Nanobody substitutions against UPF0102 protein DDW65_07900

The target is UPF0102 protein DDW65_07900 from a Bacillota bacterium. Its site combines helices near the N-terminus with the edge of a strand near the C-terminus.

Target sequence: MNLSKNIKMNSLSNKKDLGDWGENIAAEFLKKQGYLVIDRKFSCPYGEIDLIAREGPIWCFVEVKTRNSSSFGYGYQGVTRLKQKHIIKVAQYYLNQAALYDAPARFDIVSIDLVSTADYKISLIRNAFYMS

Starting nanobody: QVQLQESGGGLVQAGGSLRLSCAASGTTDSILAMGWYRQAPGKEREFVAAIYSGGITTYADSVKGRFTISRDNAKNTVYLQMNSLKPEDTAVYYCAVLLFNESTNRLRTYWGQGTQVTVSS

Predicted complex (target, then binder):
């Protein structure tokens, strides 16, 4: 007999825990998509990247977006032009530091979107933006 | 239907230990994460610990170093070893399971009934 009751979806809505939750879920999802996850929460003077991974020979710099909203019209939102510039600088820093001067690189997004109470859709957007 | 069987709660003196168990059955979806939340009287439910299918573990700051989460994949069972218990750990502890449907890319959270942990001073 399953007597699960009193479900209030705030249990995963603590702002700090939700952030870590989303990145951990995204990492597990990427592994199921055939990615090799290399680094998490990489920081440098230009900013941060949530996940760094490989899909075959390609170095993927991955931003995780979690949407836990009841607002109408809330949906996938791209990374702003300013945020894109910062992510690109962080990726260049990472590749240079690792001596990966000619490695193919790509910028991906993992989106985790609330669909209904306790139900989320996870999506991978490859090539979400480019280096120029 | 997903069923969660929790056990291991009870009454213990401060400084003591308890081990909680939660076994998941009745699903063919992937178990992406298993974890524990707790709710003390008059307070909101709060995160305690989680373990992900790839082995990543996370803990609330208030339990770090005292609690250890682990799992047995063959039994789809998560364990919470709770050491150095304090009166402020008194709460109902809820097992939570995050299922992933690979066909739809849907994630869904299921909750256990809860087990009482009481730590006396």
């Amino acid at each position: 007999m399953n007597l699960s009751k009193n479900i209030k979806m705030n249990s995963l809505s603590n702002k700090k825990d939700l952030g870590d939750w989303g990145e951990n879920i995204a990492a597990e999802f990427l592994k199921k998509q055939g990615y090799l996850v290399i680094d998490r929460k990489f920081s440098c003077p230009y900013g941060e990247i949530d996940l760094i991974a490989r899909e075959g020979p390609i170095w993927c710099f991955v931003e995780v977006k979690t949407r836990n909203s009841s607002s109408f019209g809330y949906g996938y939102q791209g990374v702003t032009r300013l945020k894109q510039k910062h992510i690109i600088k962080v990726a260049q820093y990472y590749l240079n530091q690792a001596a990966l001067y000619d490695a193919p690189a790509r910028f991906d997004i993992v989106s985790i979107d609330l669909v209904s109470t306790a139900d989320y859709k996870i999506s991978l957007i490859r090539n979400a933006f480019y280096m120029s | 239907q997903v069923q969660l069987q929790e056990s291991g709660g009870g009454l213990v003196q401060a400084g003591g230990s308890l081990r909680l168990s939660c076994a998941a059955s009745g699903t063919t979806d992937s178990i992406l994460a298993m974890g524990w939340y707790r709710q003390a009287p008059g307070k909101e439910r709060e995160f305690v610990a989680a373990i992900y299918s790839g082995g990543i573990t996370t803990y609330a700051d208030s339990v770090k170093g005292r609690f250890t989460i682990s799992r047995d994949n063959a039994k789809n069972t998560v364990y919470l070893q709770m050491n150095s218990l304090k009166p402020e750990d008194t709460a109902v502890y809820y097992c939570a399971v995050l299922l992933f449907n690979e066909s739809t890319n849907r994630l869904r959270t299921y909750w256990g009934q809860g087990t009482q942990v009481t730590v006396s001073s």

Residues are numbered sequentially along each chain, not by an antibody scheme. All structures here are computed, and each effect comes from comparing modelled interfaces rather than from measurement. Each design is made from, and compared with, the best so far, called the parent sequence.

What follows from S53→R and R108→Y? In the binder, S53 of CDR2 hydrogen-bonds to target E28, and R108 of CDR3 grazes target A118 and D119.

Prediction: The effect is strongly negative. The binder cannot be placed reliably, so there are no contacts to show which substitution is responsible.

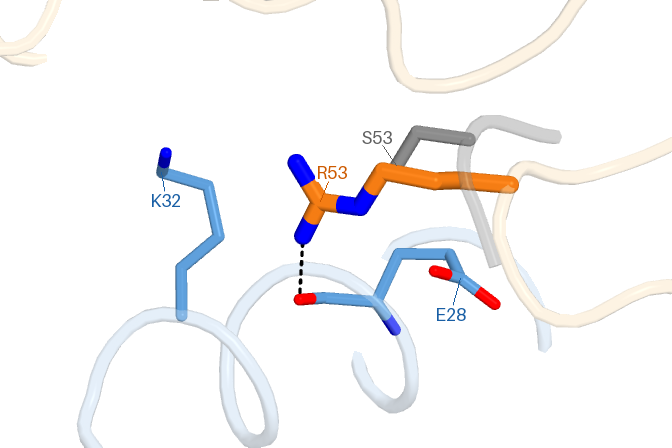
S53→R beside target E28 and K32, with the old side chain gray, the new one orange and target residues blue. Throughout, dashed lines are the polar contacts of just the one model drawn; the discussion ignores those that don't recur across predictions.

What does T104→V do in CDR3, where the threonine only brushes target K121?

Prediction: Predicted affinity is about the same, and the parent sequence stays. The binder shifts and V104 forms a backbone hydrogen bond with K121, to no evident benefit.

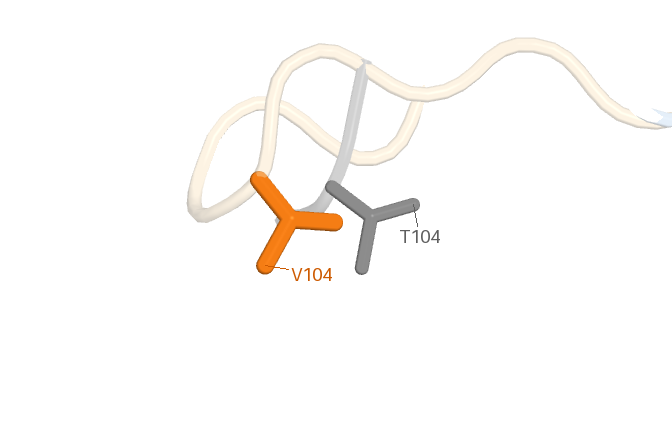
T104→V, with no target residue near enough to draw.

How does S53→A fare, given that the serine hydrogen-bonds to target E28?

Prediction: Predicted affinity rises, and this design becomes the parent sequence. A53 makes only slight contact with E28, while binder S30 gains a hydrogen bond to target K32. The serine hydroxyl seems dispensable, and its removal may let the neighboring loops settle against the helix.

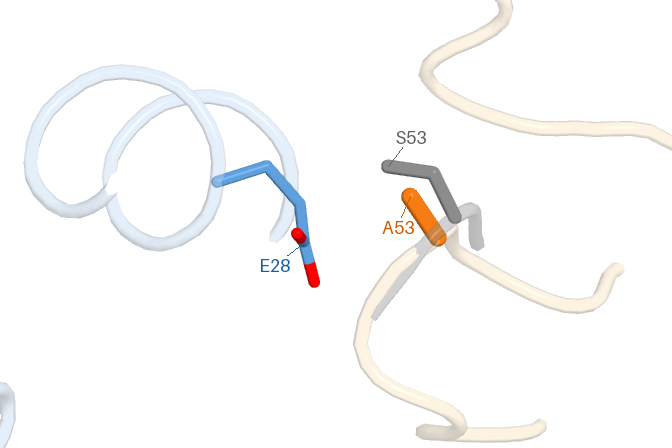
S53→A beside target E28.

What happens with S30→R and Y52→F? S30 in CDR1 hydrogen-bonds to target K32, and Y52 in CDR2 lies against target W21, N24 and E28.

Prediction: Predicted affinity falls sharply. In a shifted pose, R30 forms a salt bridge with E28 but also presses against the like-charged K32. F52 keeps W21 and N24 and loses E28. Charge repulsion, the missing hydroxyl or both could be the cause.

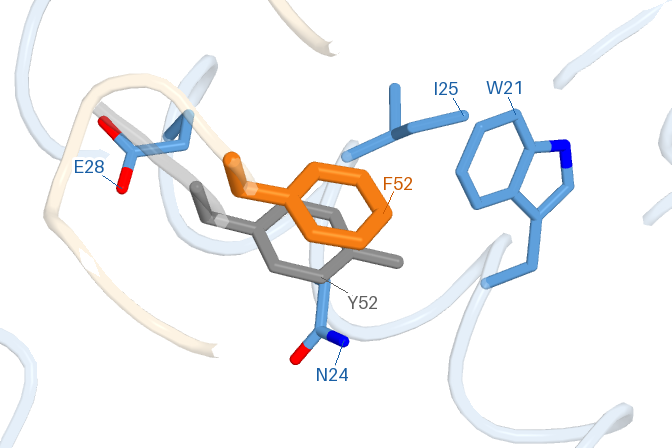
Y52→F among target W21, N24, I25 and E28.

What is the effect of F100→Y and T109→Y in CDR3? F100 rests on target F29, K32 and I122, and T109 shares a backbone hydrogen bond with target A118.

Prediction: The predicted effect is positive, and both substitutions are carried forward. Y100 keeps the ring's contacts and adds a hydrogen bond to target Q33. Y109 keeps the backbone bond, hydrogen-bonds to target W21 and lies against target Y120. Binder Y52 trades W21 for target I25, and binder E102 loses a salt bridge to K32. Either new tyrosine may help by combining packing with a polar contact.

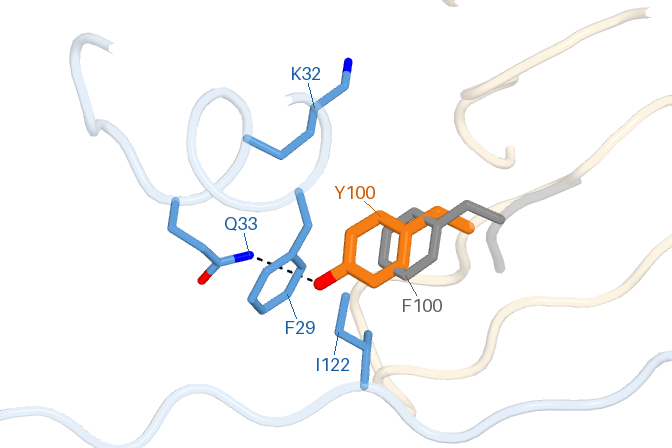
F100→Y with target F29, K32, Q33 and I122.

Where do Y52→L and Y109→D lead? Y52 now contacts target N24, I25 and E28, while Y109 engages target W21, A118 and Y120.

Prediction: Predicted affinity is much lower. The binder moves, L52 meets W21, N24 and E28, and D109 retains only the backbone bond to A118. A carboxylate probably suits these aromatic surroundings poorly, though losing the ring at 52 may also count.

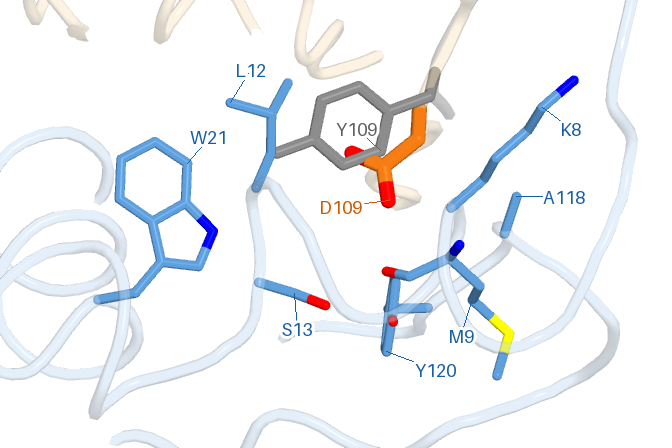
Y109→D with nearby target residues including W21, A118 and Y120.

What if Y52→L comes with N105→R instead? Y52 sits on target N24, I25 and E28, and N105 in CDR3 both pairs its backbone with target I122 and nestles against it.

Prediction: The predicted effect is strongly negative. L52 again exchanges I25 for target W21, R105 keeps only its backbone bond, and binder Y100 loses its bond to target Q33. The leucine is common to two poor results and so is suspect, but it is not tested alone.

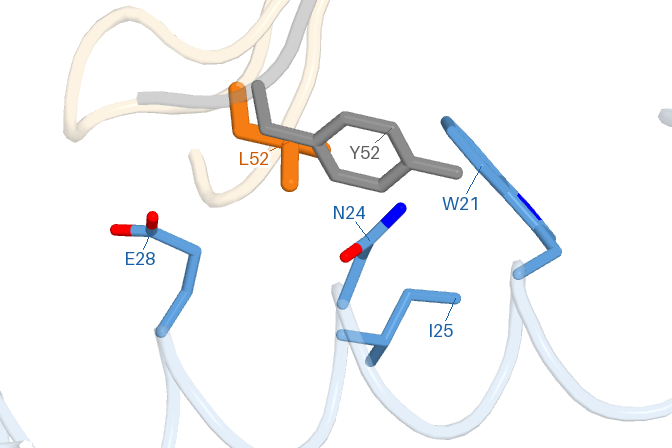
Y52→L among target W21, N24, I25 and E28.

How does CDR3 respond to R106→F and L107→Y? R106 lies across target V115 and K121 and forms a salt bridge with D119. L107 pairs its backbone with target Y120 and packs against Y120 and I122.

Prediction: Predicted affinity falls steeply, and no dependable pose emerges. Phenylalanine cannot make the salt bridge, and tyrosine may be too bulky at 107, so either could unsettle the pairing with the target strand.

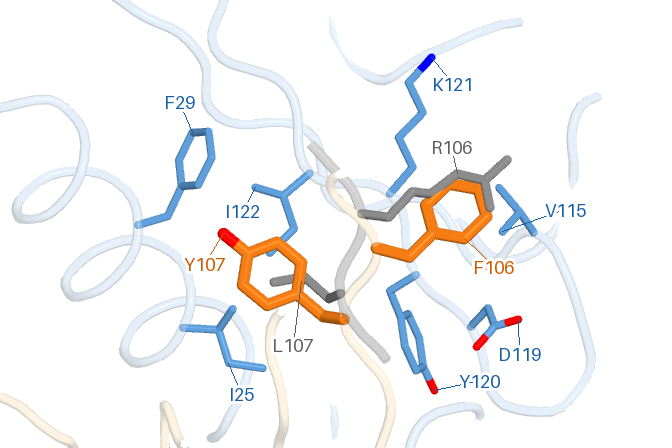
R106→F and L107→Y with target residues including V115, D119, Y120, K121 and I122.

What comes of L98→W with L107→T? In CDR3, L98 touches target I25, and L107 lies against target Y120 and I122.

Prediction: This design has far lower predicted affinity. W98 reaches target L18, W21, I25 and Y120, but the binder shifts and its Y109 loses the bond to W21. T107 keeps the backbone bond and the I122 contact while giving up packing against Y120. The large indole may displace the binder, or threonine may fill the leucine's space poorly.

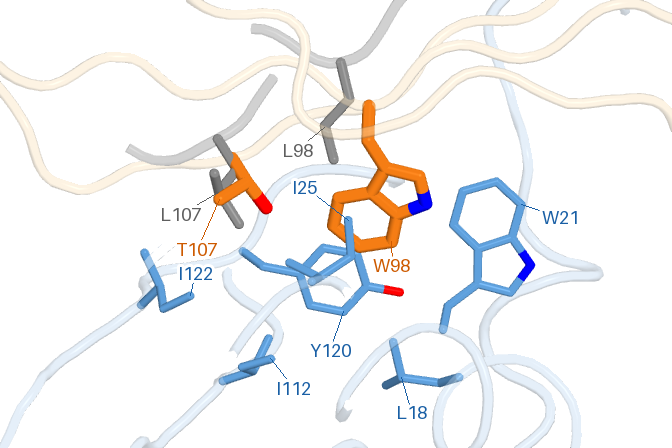
L98→W and L107→T with target L18, W21, I25, I112, Y120 and I122.

What do A33→Y and Y109→L do together? A33 in CDR1 has no lasting target contact, while Y109 bonds to target W21 and A118 and rests on Y120.

Prediction: Predicted affinity is higher, and both substitutions enter the parent sequence. Y33 covers target W21 and I25. L109 keeps the backbone bond to A118 and packs against it, leaving W21 and Y120. Burying more of the helix's hydrophobic face is a plausible reason, although the two contributions cannot be separated.

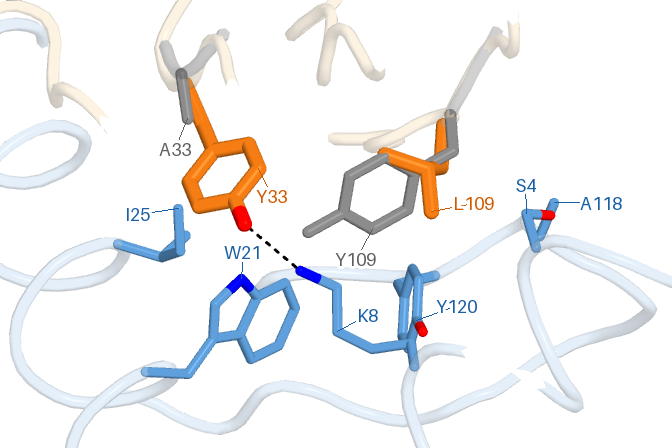
A33→Y and Y109→L with target S4, K8, W21, I25, A118 and Y120.

What results from L32→D and Y52→F? L32 in CDR1 leans on target I25 and E28, and Y52 spans target W21, N24, I25 and E28.

Prediction: There is a large fall in predicted affinity, and the binder's placement is uncertain. Aspartate would replace a hydrophobic contact with a negative charge near E28, a likely penalty. Removing the tyrosine hydroxyl may contribute too.

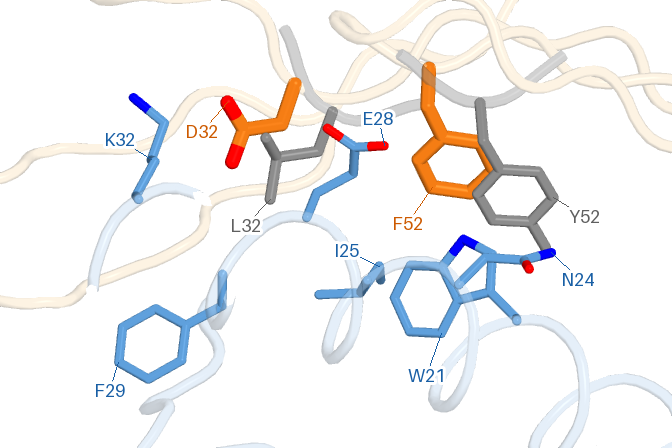
L32→D and Y52→F with target W21, N24, I25, E28, F29 and K32.

What about L32→R with N105→D? L32 contacts target I25 and E28, and N105 holds target I122 through packing and a backbone bond.

Prediction: The predicted effect is heavily negative, again without a trustworthy pose. Designs with either charge at binder position 32 fare badly, suggesting a preference for a nonpolar side chain, but each carries a second substitution that could be responsible.

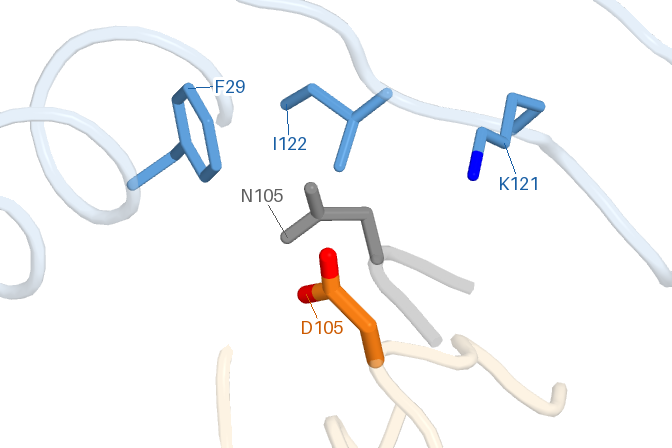
N105→D laid onto the parent sequence's pose, with target F29, K121 and I122.

What does T58→L do in CDR2, where the threonine just reaches target N24?

Prediction: Predicted affinity is far lower. L58 makes no consistent target contact. Binder L32 and A53 lose their packing against target E28, while binder S30 gains packing against K32. The contacts do not readily explain so large a loss, which may reflect a change in loop shape.

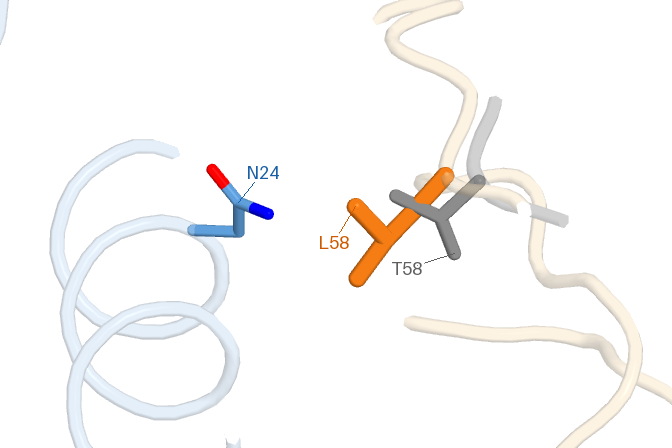
T58→L near target N24.

How do Y33→Q and L98→I compare with the parent sequence? Y33 covers target W21 and I25, and L98 also touches I25.

Prediction: The predicted effect is neutral, and neither is kept. Q33 hydrogen-bonds to W21, I98 contacts W21 and I25, and binder L107 also reaches I25. These contacts may make up for the missing ring.

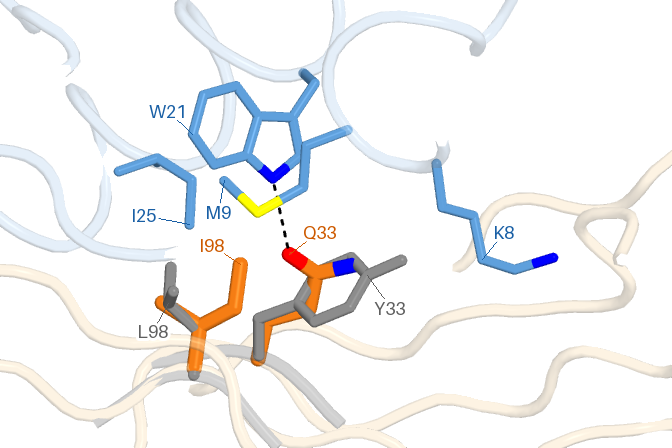
Y33→Q and L98→I with target K8, M9, W21 and I25.

What follows from A53→S and I56→F in CDR2? A53 now sits against target E28, and I56 skims target N24 and R40.

Prediction: Predicted affinity is essentially unchanged, so the parent sequence stands. S53 restores the hydrogen bond to E28, and F56 rests on N24. Since alanine alone outdoes serine in the starting sequence, the phenylalanine may offset a loss, or that preference may have faded in this background.

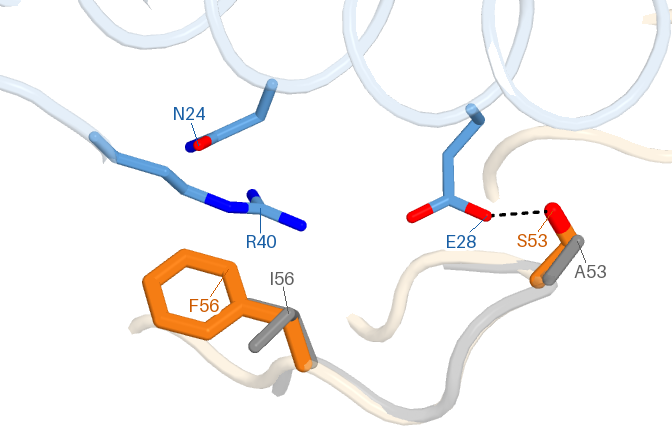
A53→S and I56→F with target N24, E28 and R40.

How do G54→S and L107→N fare? The backbone of G54 in CDR2 hydrogen-bonds to target E28. L107 pairs its backbone with target Y120 and lays its side chain against Y120 and I122.

Prediction: Predicted affinity falls a long way, and the binder finds no reliable placement. Asparagine would put a polar amide on a hydrophobic patch, and serine may strain a turn that glycine allows, so either could account for the loss.

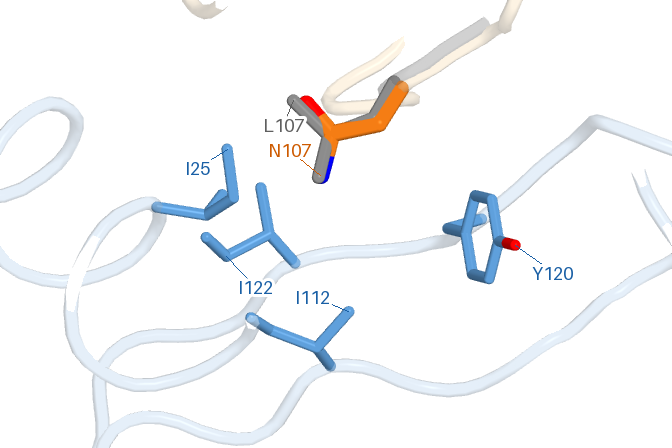
L107→N laid onto the parent sequence's pose, with target I25, I112, Y120 and I122.

What is the effect of Y33→T and R108→F? Y33 lies over target W21 and I25, while R108 has only glancing contact with target A118 and D119.

Prediction: Predicted affinity falls. T33 loses W21 and scarcely reaches I25, F108 lies against D119, and binder A53 loses its packing with target E28. Threonine is probably too short to cover the helix, though removing a positive charge near D119 could also hurt.

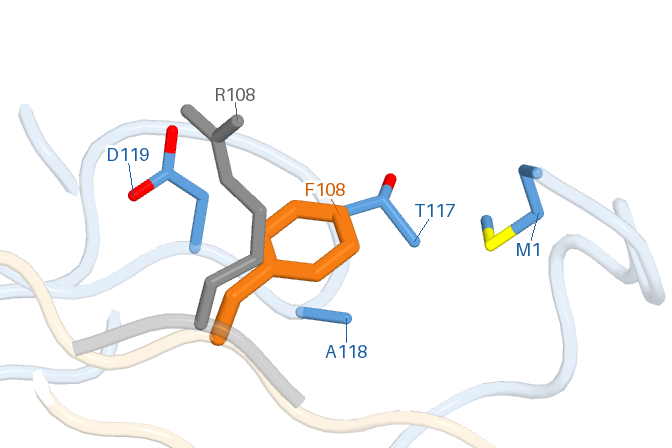
R108→F with target M1, T117, A118 and D119.

What happens when Y52→D accompanies I56→F? Y52 spans target W21, N24, I25 and E28, and I56 lightly touches target N24 and R40.

Prediction: The predicted effect is strongly negative. F56 rests on N24 and R40, but D52 loses the tyrosine's packing and brings a negative charge close to E28. The binder shifts, and its A53 and G54 both let go of E28. Since F56 is tolerated alongside A53→S, the aspartate is the likelier cause.

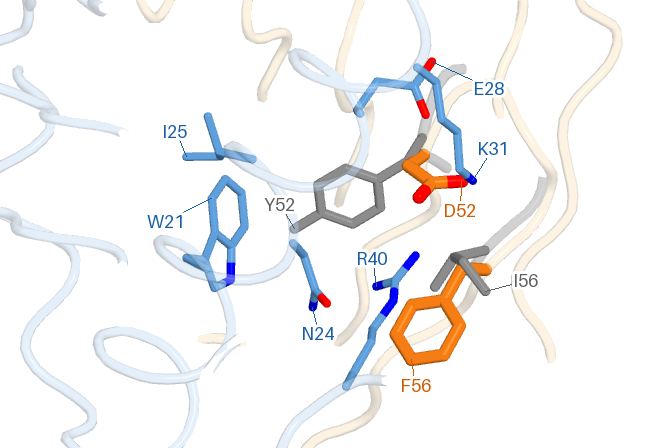
Y52→D and I56→F with target W21, N24, I25, E28, K31 and R40.

The best design overall carries A33→Y, S53→A, F100→Y and T109→L relative to the start. Its predicted affinity is far higher than the starting nanobody's, and its interface is modelled with confidence.

Final nanobody: QVQLQESGGGLVQAGGSLRLSCAASGTTDSILYMGWYRQAPGKEREFVAAIYAGGITTYADSVKGRFTISRDNAKNTVYLQMNSLKPEDTAVYYCAVLLYNESTNRLRLYWGQGTQVTVSS

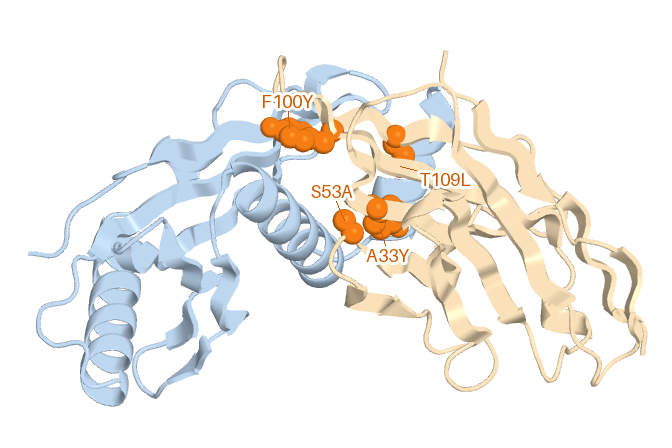
The whole final complex, with the target pale blue, the binder pale orange and the side chains that differ from the start as orange spheres.

The predictions favor a binder that covers the target helix from W21 to Q33 while pairing CDR3 with the neighboring strand. On the helix, they favor tyrosines at binder positions 33 and 52 over target W21 and I25, supported by medium-sized nonpolar side chains at binder positions 32 and 98. Binder Y100 lies on target F29, K32 and I122, with a hydroxyl that can reach Q33. Small residues suit binder positions 53 and 54 beside target E28, and threonine is preferred to leucine at 58.

Along the strand, binder positions 105, 107 and 109 make backbone hydrogen bonds with target I122, Y120 and A118. The favored side chains are asparagine at 105, arginine at 106 for its salt bridge to target D119, leucine at 107, and leucine or tyrosine at 109. The predictions argue against charge at binder positions 30, 32, 52, 53, 105 and 109, against tryptophan at 98, and against replacing Y52 or L107. These warnings come from paired substitutions, so the blame at any one position remains an inference.